Student: The target is SdhE, an FAD assembly factor from Pseudomonadota, and the binder is a nanobody.

Target sequence: MTNNIEIRRRRLKYRTSHTGTKETDILLGSFVEVFIESLDESEIQDFEDLLSIGNDPLVFNWIVSRESAPKEFDTPLLKKIQNHVVERDIL

Starting nanobody: QVQLQESGGGLVQAGGSLRLSCAASGSSIDDYVMGWYRQAPGKQRELVAVILNVIIRYADSVKGRFTISRDNAKNTVYLQMDSLRPEDTAVYYCNARDLRDLSLRYWGQGTQVTVSS

Predicted starting complex, target first:
Amino acid sequence: MTNNIEIRRRRLKYRTSHTGTKETDILLGSFVEVFIESLDESEIQDFEDLLSIGNDPLVFNWIVSRESAPKEFDTPLLKKIQNHVVERDIL
Amino acid sequence: QVQLQESGGGLVQAGGSLRLSCAASGSSIDDYVMGWYRQAPGKQRELVAVILNVIIRYADSVKGRFTISRDNAKNTVYLQMDSLRPEDTAVYYCNARDLRDLSLRYWGQGTQVTVSS
């Protein structure tokens, strides 16, 4: 039970670096590298739900704000990802 | 790939305003995280503002005084700088980060902004 969150974090790390399109893997992989250990259970759930869509080009377009995400996917987690993309390489 | 040309710099008194423009050619700004950076003499280049579609972020030192915007039809990004201070004196650079490979960055040549007291 105590390792359920760690199992889910490990699965998210794998999935964001081994599935989908190259562009989506790069963006989500960089986010996971920085934030995965600090995400709470609600954010992990939102992340899992986002990836369960199985449409990486659509998710990419939401992340870069080319299209608006539907309300059920416009979560604080998605906003963290969008913010990370914008601010990743300040220097 | 993308080429960036800044304009709009100059000399202005403290409390004044300037509007910088960054015209992009060769690629659409929709494919990039667009931003403004500045470098004062003897200091490291620092982030001022970034824009990606509707997402906008500012350095704390310029929040409330500077506004980044873009015009997709003109393929141009702007920095409206209000309530200017002598500390804002710097060369301002436009930057584009490729969304398909965030390690790829493109810089303009820079435009000088000088704020006199």

Where does it sit on the target?

Tutor: The site joins a greasy patch, I26, L27, F60 and V64, with neighboring E23, S65 and R66, and the C-terminal stretch from Q82 to L91. Numbering runs sequentially along each chain. All structures here are computed, and each rise or fall in affinity is a prediction that no measurement has confirmed.

Student: With the starting nanobody as the working design, what does N53W/L102Q do?

Tutor: Affinity is expected to stay about the same, so the working design stands. In CDR2, N53 hydrogen-bonds to the target's V64 backbone, whereas tryptophan simply lies against V64, S65 and R66. In CDR3, position 102 leaves target L27 to hydrogen-bond with R88. Binder D31 loses its salt bridge to R66. Gains and losses may cancel.

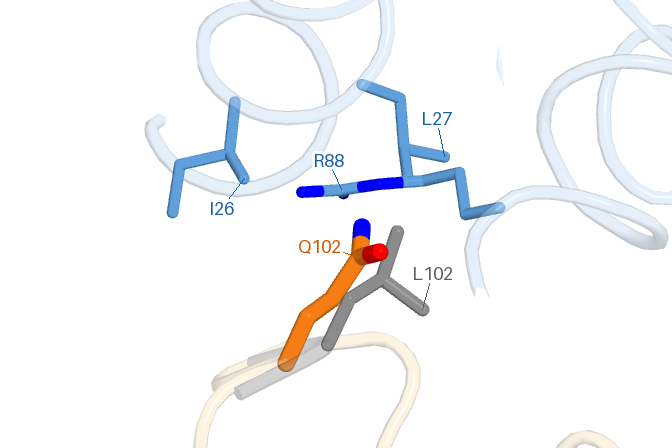
L102Q near target I26, L27 and R88, with the old side chain gray, the new one orange and target residues blue. Dashes in these pictures mark polar contacts in a single prediction; the description keeps to bonds found in a majority of the models.

Student: What about R100L/L102Q?

Tutor: This pair is expected to enhance affinity and becomes the working design. Of the target's residues, R100 touches only E23, while leucine also reaches I26, L27 and F60. Q102 again bonds to R88. Covering the greasy patch with a nonpolar side chain plausibly helps, though neither mutation is tried alone.

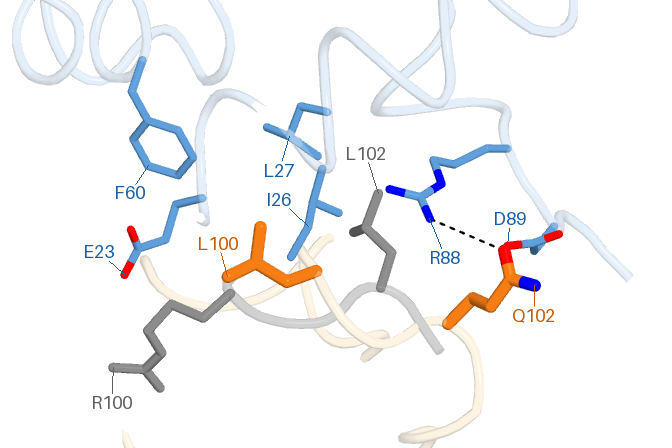
R100L and L102Q with target E23, I26, L27, F60, R88 and D89.

Student: And D31P/R57Y?

Tutor: A large reduction in affinity is expected. D31 in CDR1 forms a salt bridge with target R66, and R57 in CDR2 forms one with E87 while bonding to N83. Neither replacement is charged, which may matter, but the mutant cannot be placed reliably, so its contacts are unknown.

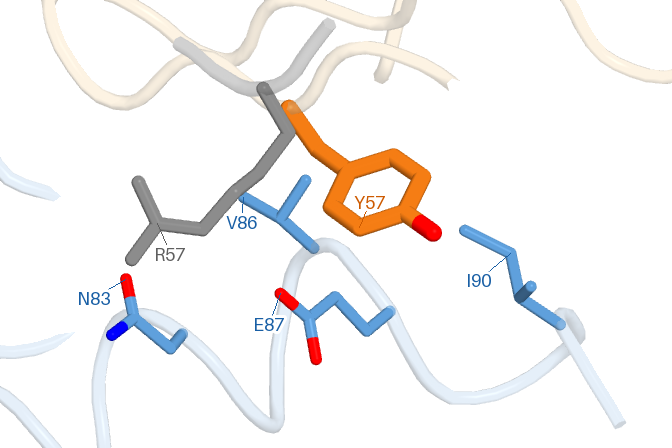
R57Y with target N83, V86, E87 and I90.

Student: How does L99V/L100N fare?

Tutor: It is expected to reduce affinity sharply. These CDR3 leucines cover target V64 and the rest of the greasy patch. Valine is shorter and asparagine polar, so that cover probably suffers, although no dependable binding arrangement emerges to check.

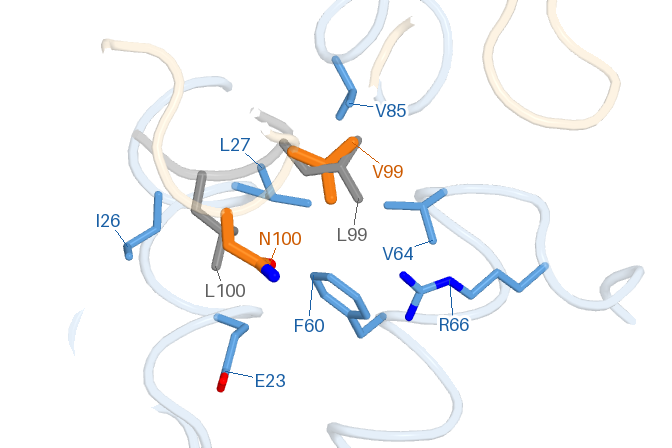
L100N and L99V, overlaid on the earlier design's pose, with target E23, I26, L27, F60, V64, R66 and V85.

Student: What happens with L52G/L99I?

Tutor: Expect much lower affinity. Both leucines rest against target V64, and L52 in CDR2 also meets V86. Glycine removes a side chain, and isoleucine branches closer to the backbone. Either could spoil the fit, but this mutant's placement is also uncertain.

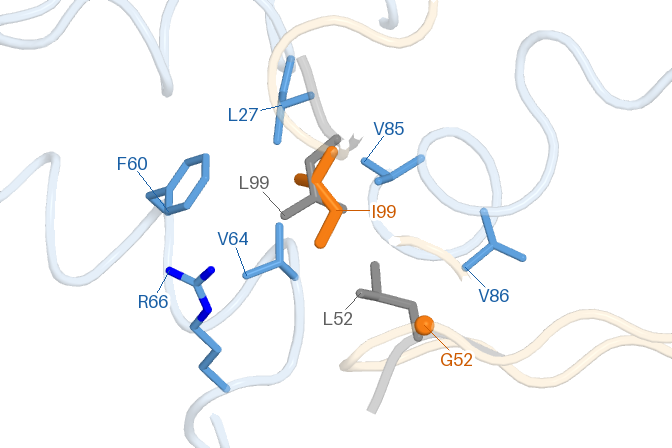
L99I and L52G, overlaid on the earlier design's pose, with target L27, F60, V64, R66, V85 and V86.

Student: And V33I/I55N?

Tutor: Enhanced affinity is expected, and both are carried forward. In CDR2, I55 makes nonpolar contact with target S65, Q82 and V86. Asparagine keeps V86 and hydrogen-bonds to the Q82 backbone, which may suit this partly polar spot. In CDR1, V33 rests on V86, while I33 only grazes V85 and V86 in this model. The D31 salt bridge disappears, so it seems dispensable.

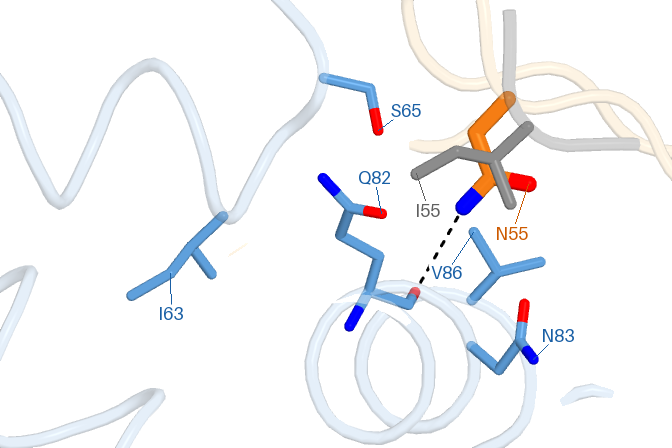
I55N with target I63, S65, Q82, N83 and V86.

Student: What does I33T/R97Y do?

Tutor: It is expected to reduce affinity greatly. R97 in CDR3 hydrogen-bonds to the target backbone at V86 and R88, while tyrosine merely leans against R88 and D89. T33 gains a bond to D89, apparently without compensating. Arginine can donate hydrogen bonds in several directions, which tyrosine cannot match.

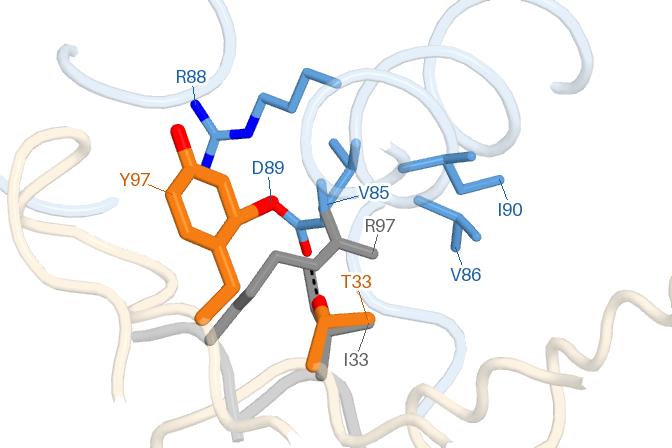
R97Y and I33T with target V85, V86, R88, D89 and I90.

Student: What about V54A/R57K?

Tutor: Affinity is expected to be enhanced, making this the working design. V54 in CDR2 only brushes target S65, but with alanine the two backbones hydrogen-bond. Position 57 trades its E87 salt bridge for a bond to N83 and contact with V86 and E87. Smaller side chains may let the loop settle closer, though the credit cannot be divided.

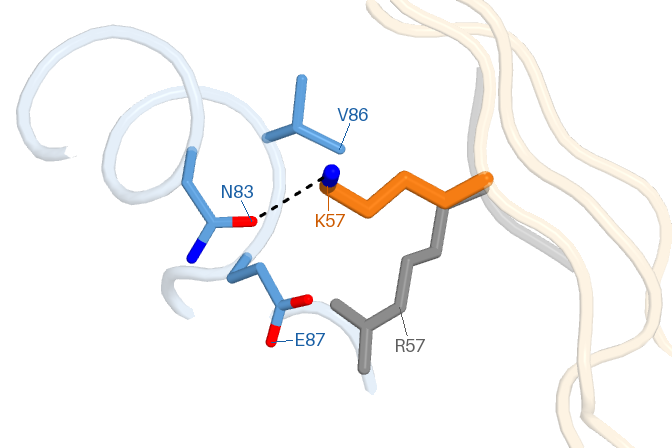
R57K with target N83, V86 and E87.

Student: And L100W/R105W?

Tutor: The expected result is a steep drop in affinity. W100 retains leucine's contacts with target E23, I26 and L27 and adds F60, but binder L99 loses V64. R105 in CDR3 bonds to the target backbone at D89 and L91, whereas tryptophan scarcely reaches D89. Framework Y37 also loses its bond to the target's I90 backbone. The hold on the tail seems to loosen.

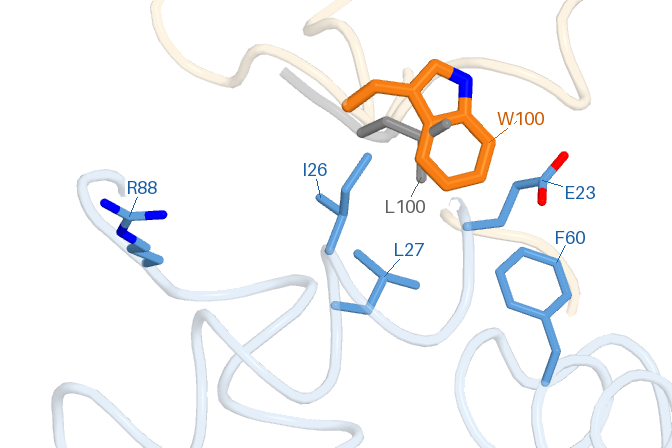
L100W with target E23, I26, L27, F60 and R88.

Student: How about L100R/Q102L?

Tutor: Restoring these starting residues is expected to reduce affinity markedly. R100 forms a salt bridge with target E23 but gives up I26 and L27. L102 takes over those two, abandoning R88 and D89. The binder apparently does better with leucine at 100 on the patch and glutamine at 102 on the tail.

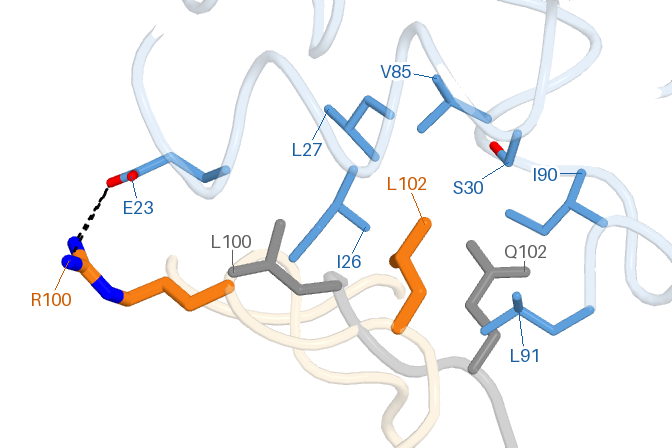
Q102L and L100R with target E23, I26, L27, S30, V85, I90 and L91.

Student: What comes of K57T/R97L?

Tutor: Affinity is expected to fall a long way. Threonine loses lysine's bond to target N83 and hardly reaches V86 or E87. L97 touches D89, but its side chain cannot bond to the V86 and R88 backbone. Both long, positive side chains are gone, and either loss could be responsible.

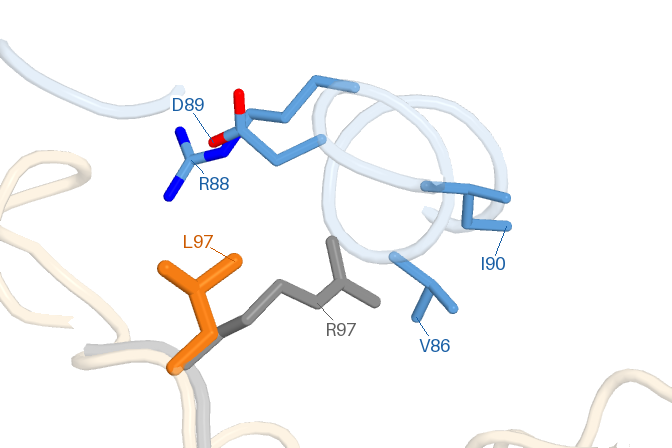
R97L with target V86, R88, D89 and I90.

Student: And L100V/R105A?

Tutor: This mutant is expected to reduce affinity considerably. V100 keeps target E23 and I26 and gains a backbone bond to R88, but loses L27. A105 makes no lasting contact, so the bonds to D89 and L91 vanish. Patch and tail both seem less well held.

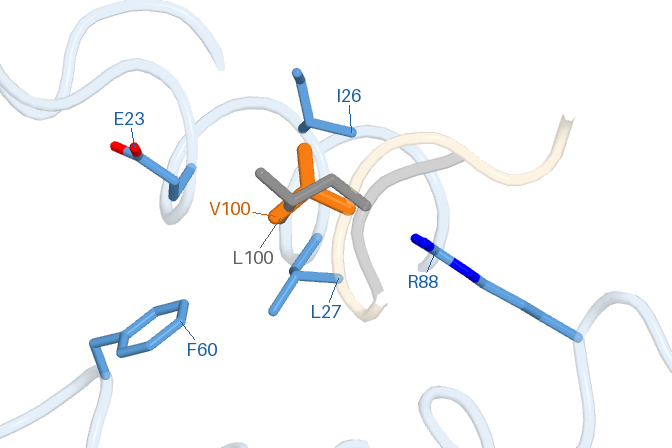
L100V with target E23, I26, L27, F60 and R88.

Student: What does V50N/N53Y give?

Tutor: A much reduced affinity is expected. V50 in CDR2 sits against target I90, which polar asparagine only skims. Y53 gains a hydrogen bond to R66 but drops the one to the V64 backbone. Tryptophan also loses that bond in a mutant with little net change, so position 50 is a suspect, though unproven.

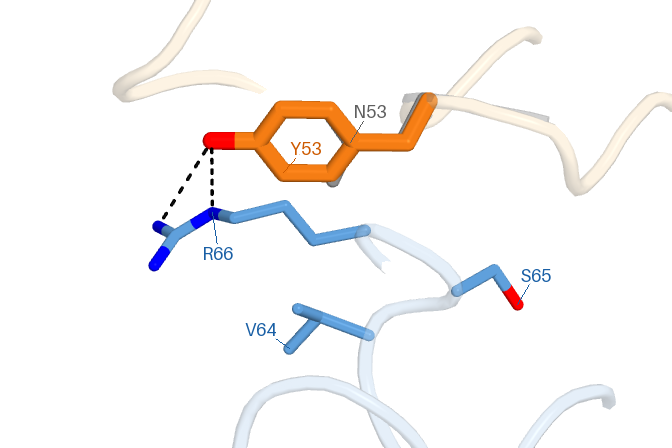
N53Y with target V64, S65 and R66.

Student: And N55Y/L99D?

Tutor: Together they are expected to reduce affinity severely. Tyrosine replaces the small amide bonded to the target's Q82 backbone, and aspartate puts a charge where leucine meets V64. Crowding or a buried charge could be to blame, but there is no trustworthy model of the complex.

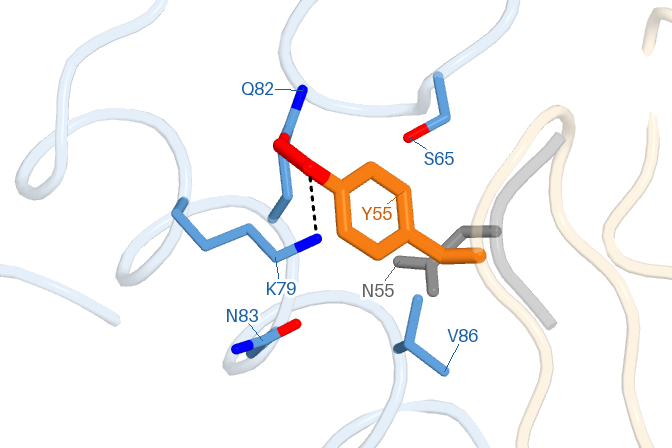
N55Y with target S65, K79, Q82, N83 and V86.

Student: What about N53R/L100V?

Tutor: The expectation is far lower affinity. R53 loses the bond to the target's V64 backbone and brings positive charge close to R66, while binder A54 loses its bond to S65. V100 still reaches the patch, including L27 and F60, so repulsion at 53 is a plausible cause, though it is not isolated.

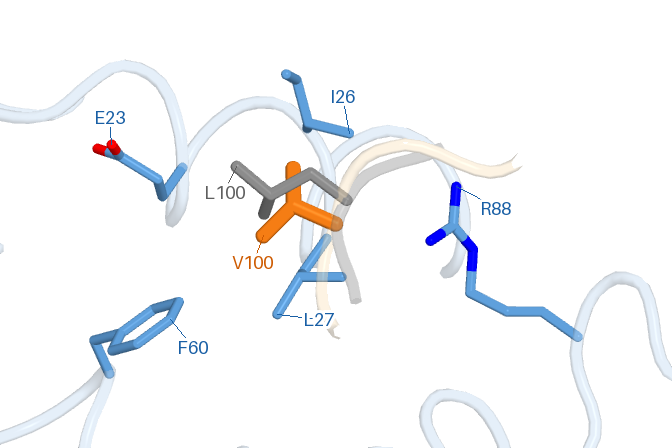
L100V with target E23, I26, L27, F60 and R88.

Student: How does R97Y/S103T turn out?

Tutor: It is expected to reduce affinity substantially. Position 103 in CDR3 has no consistent target contact with either residue. Y97 touches only target D89, losing the V86 and R88 bonds. Binder R105 swaps its backbone bonds for a D89 salt bridge. With both R97Y mutants faring poorly, losing that arginine is the likely cause.

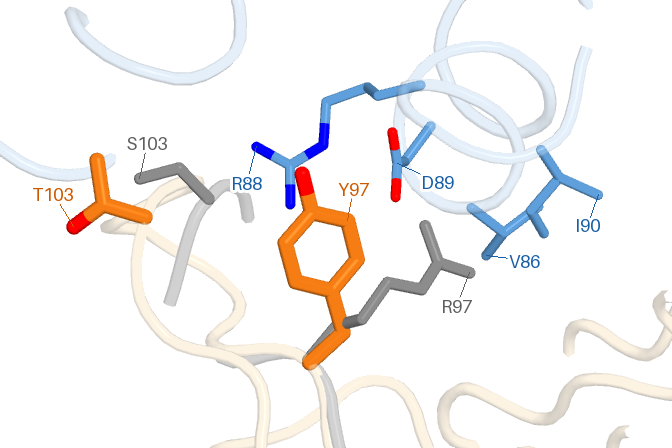
R97Y and S103T with target V86, R88, D89 and I90.

Student: And R97I/L100N?

Tutor: Here affinity is expected to drop heavily. I97 loses arginine's backbone bonds and only grazes target D89. N100 lets go of L27 and just brushes E23 and I26. The chemistry looks mismatched, with a greasy residue facing polar backbone and a polar one facing the greasy patch.

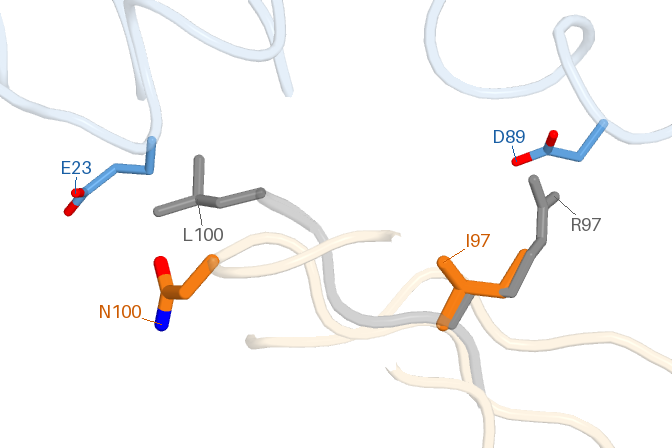
L100N and R97I, with the old binder overlaid on the new pose, near target E23 and D89.

Student: What happens with L100V/R105F?

Tutor: A large loss of affinity is expected. V100 gains the backbone bond to target R88 but falls short of L27, and F105 finds no stable partner. Binder W107 picks up target L91, yet an aromatic ring at 105 seems no better than alanine at replacing arginine's hydrogen bonds.

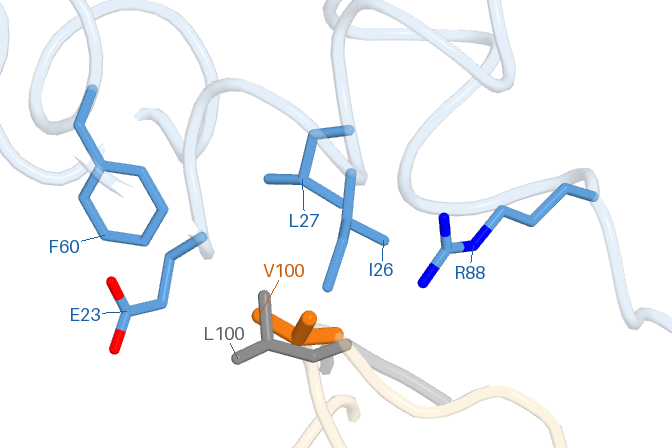
L100V with target E23, I26, L27, F60 and R88.

Student: And K57R/L100R?

Tutor: They are expected to reduce affinity strongly. R57 keeps target N83 and forms a salt bridge with E87, and R100 forms one with E23. However, contact with I26 and L27 goes, and binder Y37 and V50 release target I90. The new charge pairs apparently cannot repay those losses.

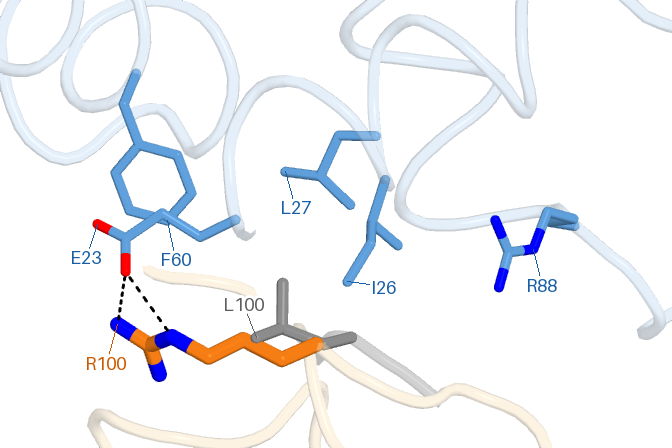
L100R with target E23, I26, L27, F60 and R88.

Student: Which design comes out best overall?

Tutor: The one carrying V33I/V54A/I55N/R57K/R100L/L102Q. It is expected to enhance affinity greatly over the start, and its interface is predicted with confidence.

Final nanobody: QVQLQESGGGLVQAGGSLRLSCAASGSSIDDYIMGWYRQAPGKQRELVAVILNANIKYADSVKGRFTISRDNAKNTVYLQMDSLRPEDTAVYYCNARDLLDQSLRYWGQGTQVTVSS

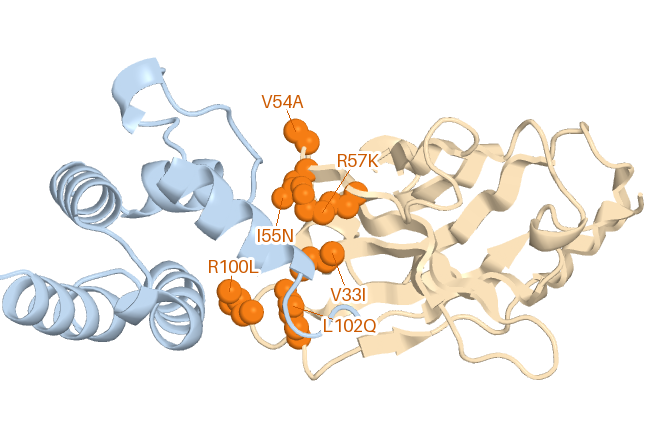
The whole final complex, with the target pale blue, the binder pale orange and side chains that differ from the start as orange spheres.

Student: So what does this target want from a binder?

Tutor: The predictions favor nonpolar cover for its greasy surfaces: binder L100 on target I26 and L27, L52 and L99 around V64, I33 by V85 and V86, and L47 and V50 on I90. They also favor hydrogen bonds to its exposed backbone, from R97, R105 and Y37 along the tail and from compact N53, A54 and N55 at V64, S65 and Q82. K57 and Q102 add polar links to target N83 and R88.

They disfavor replacing the arginines at 97 or 105, shrinking the leucines, putting polar or charged residues at 50, 99 or 100, and placing positive charge beside target R66. Extra salt bridges do not appear worth lost nonpolar contact. Since every mutation comes paired with another, these single-position preferences remain inferences.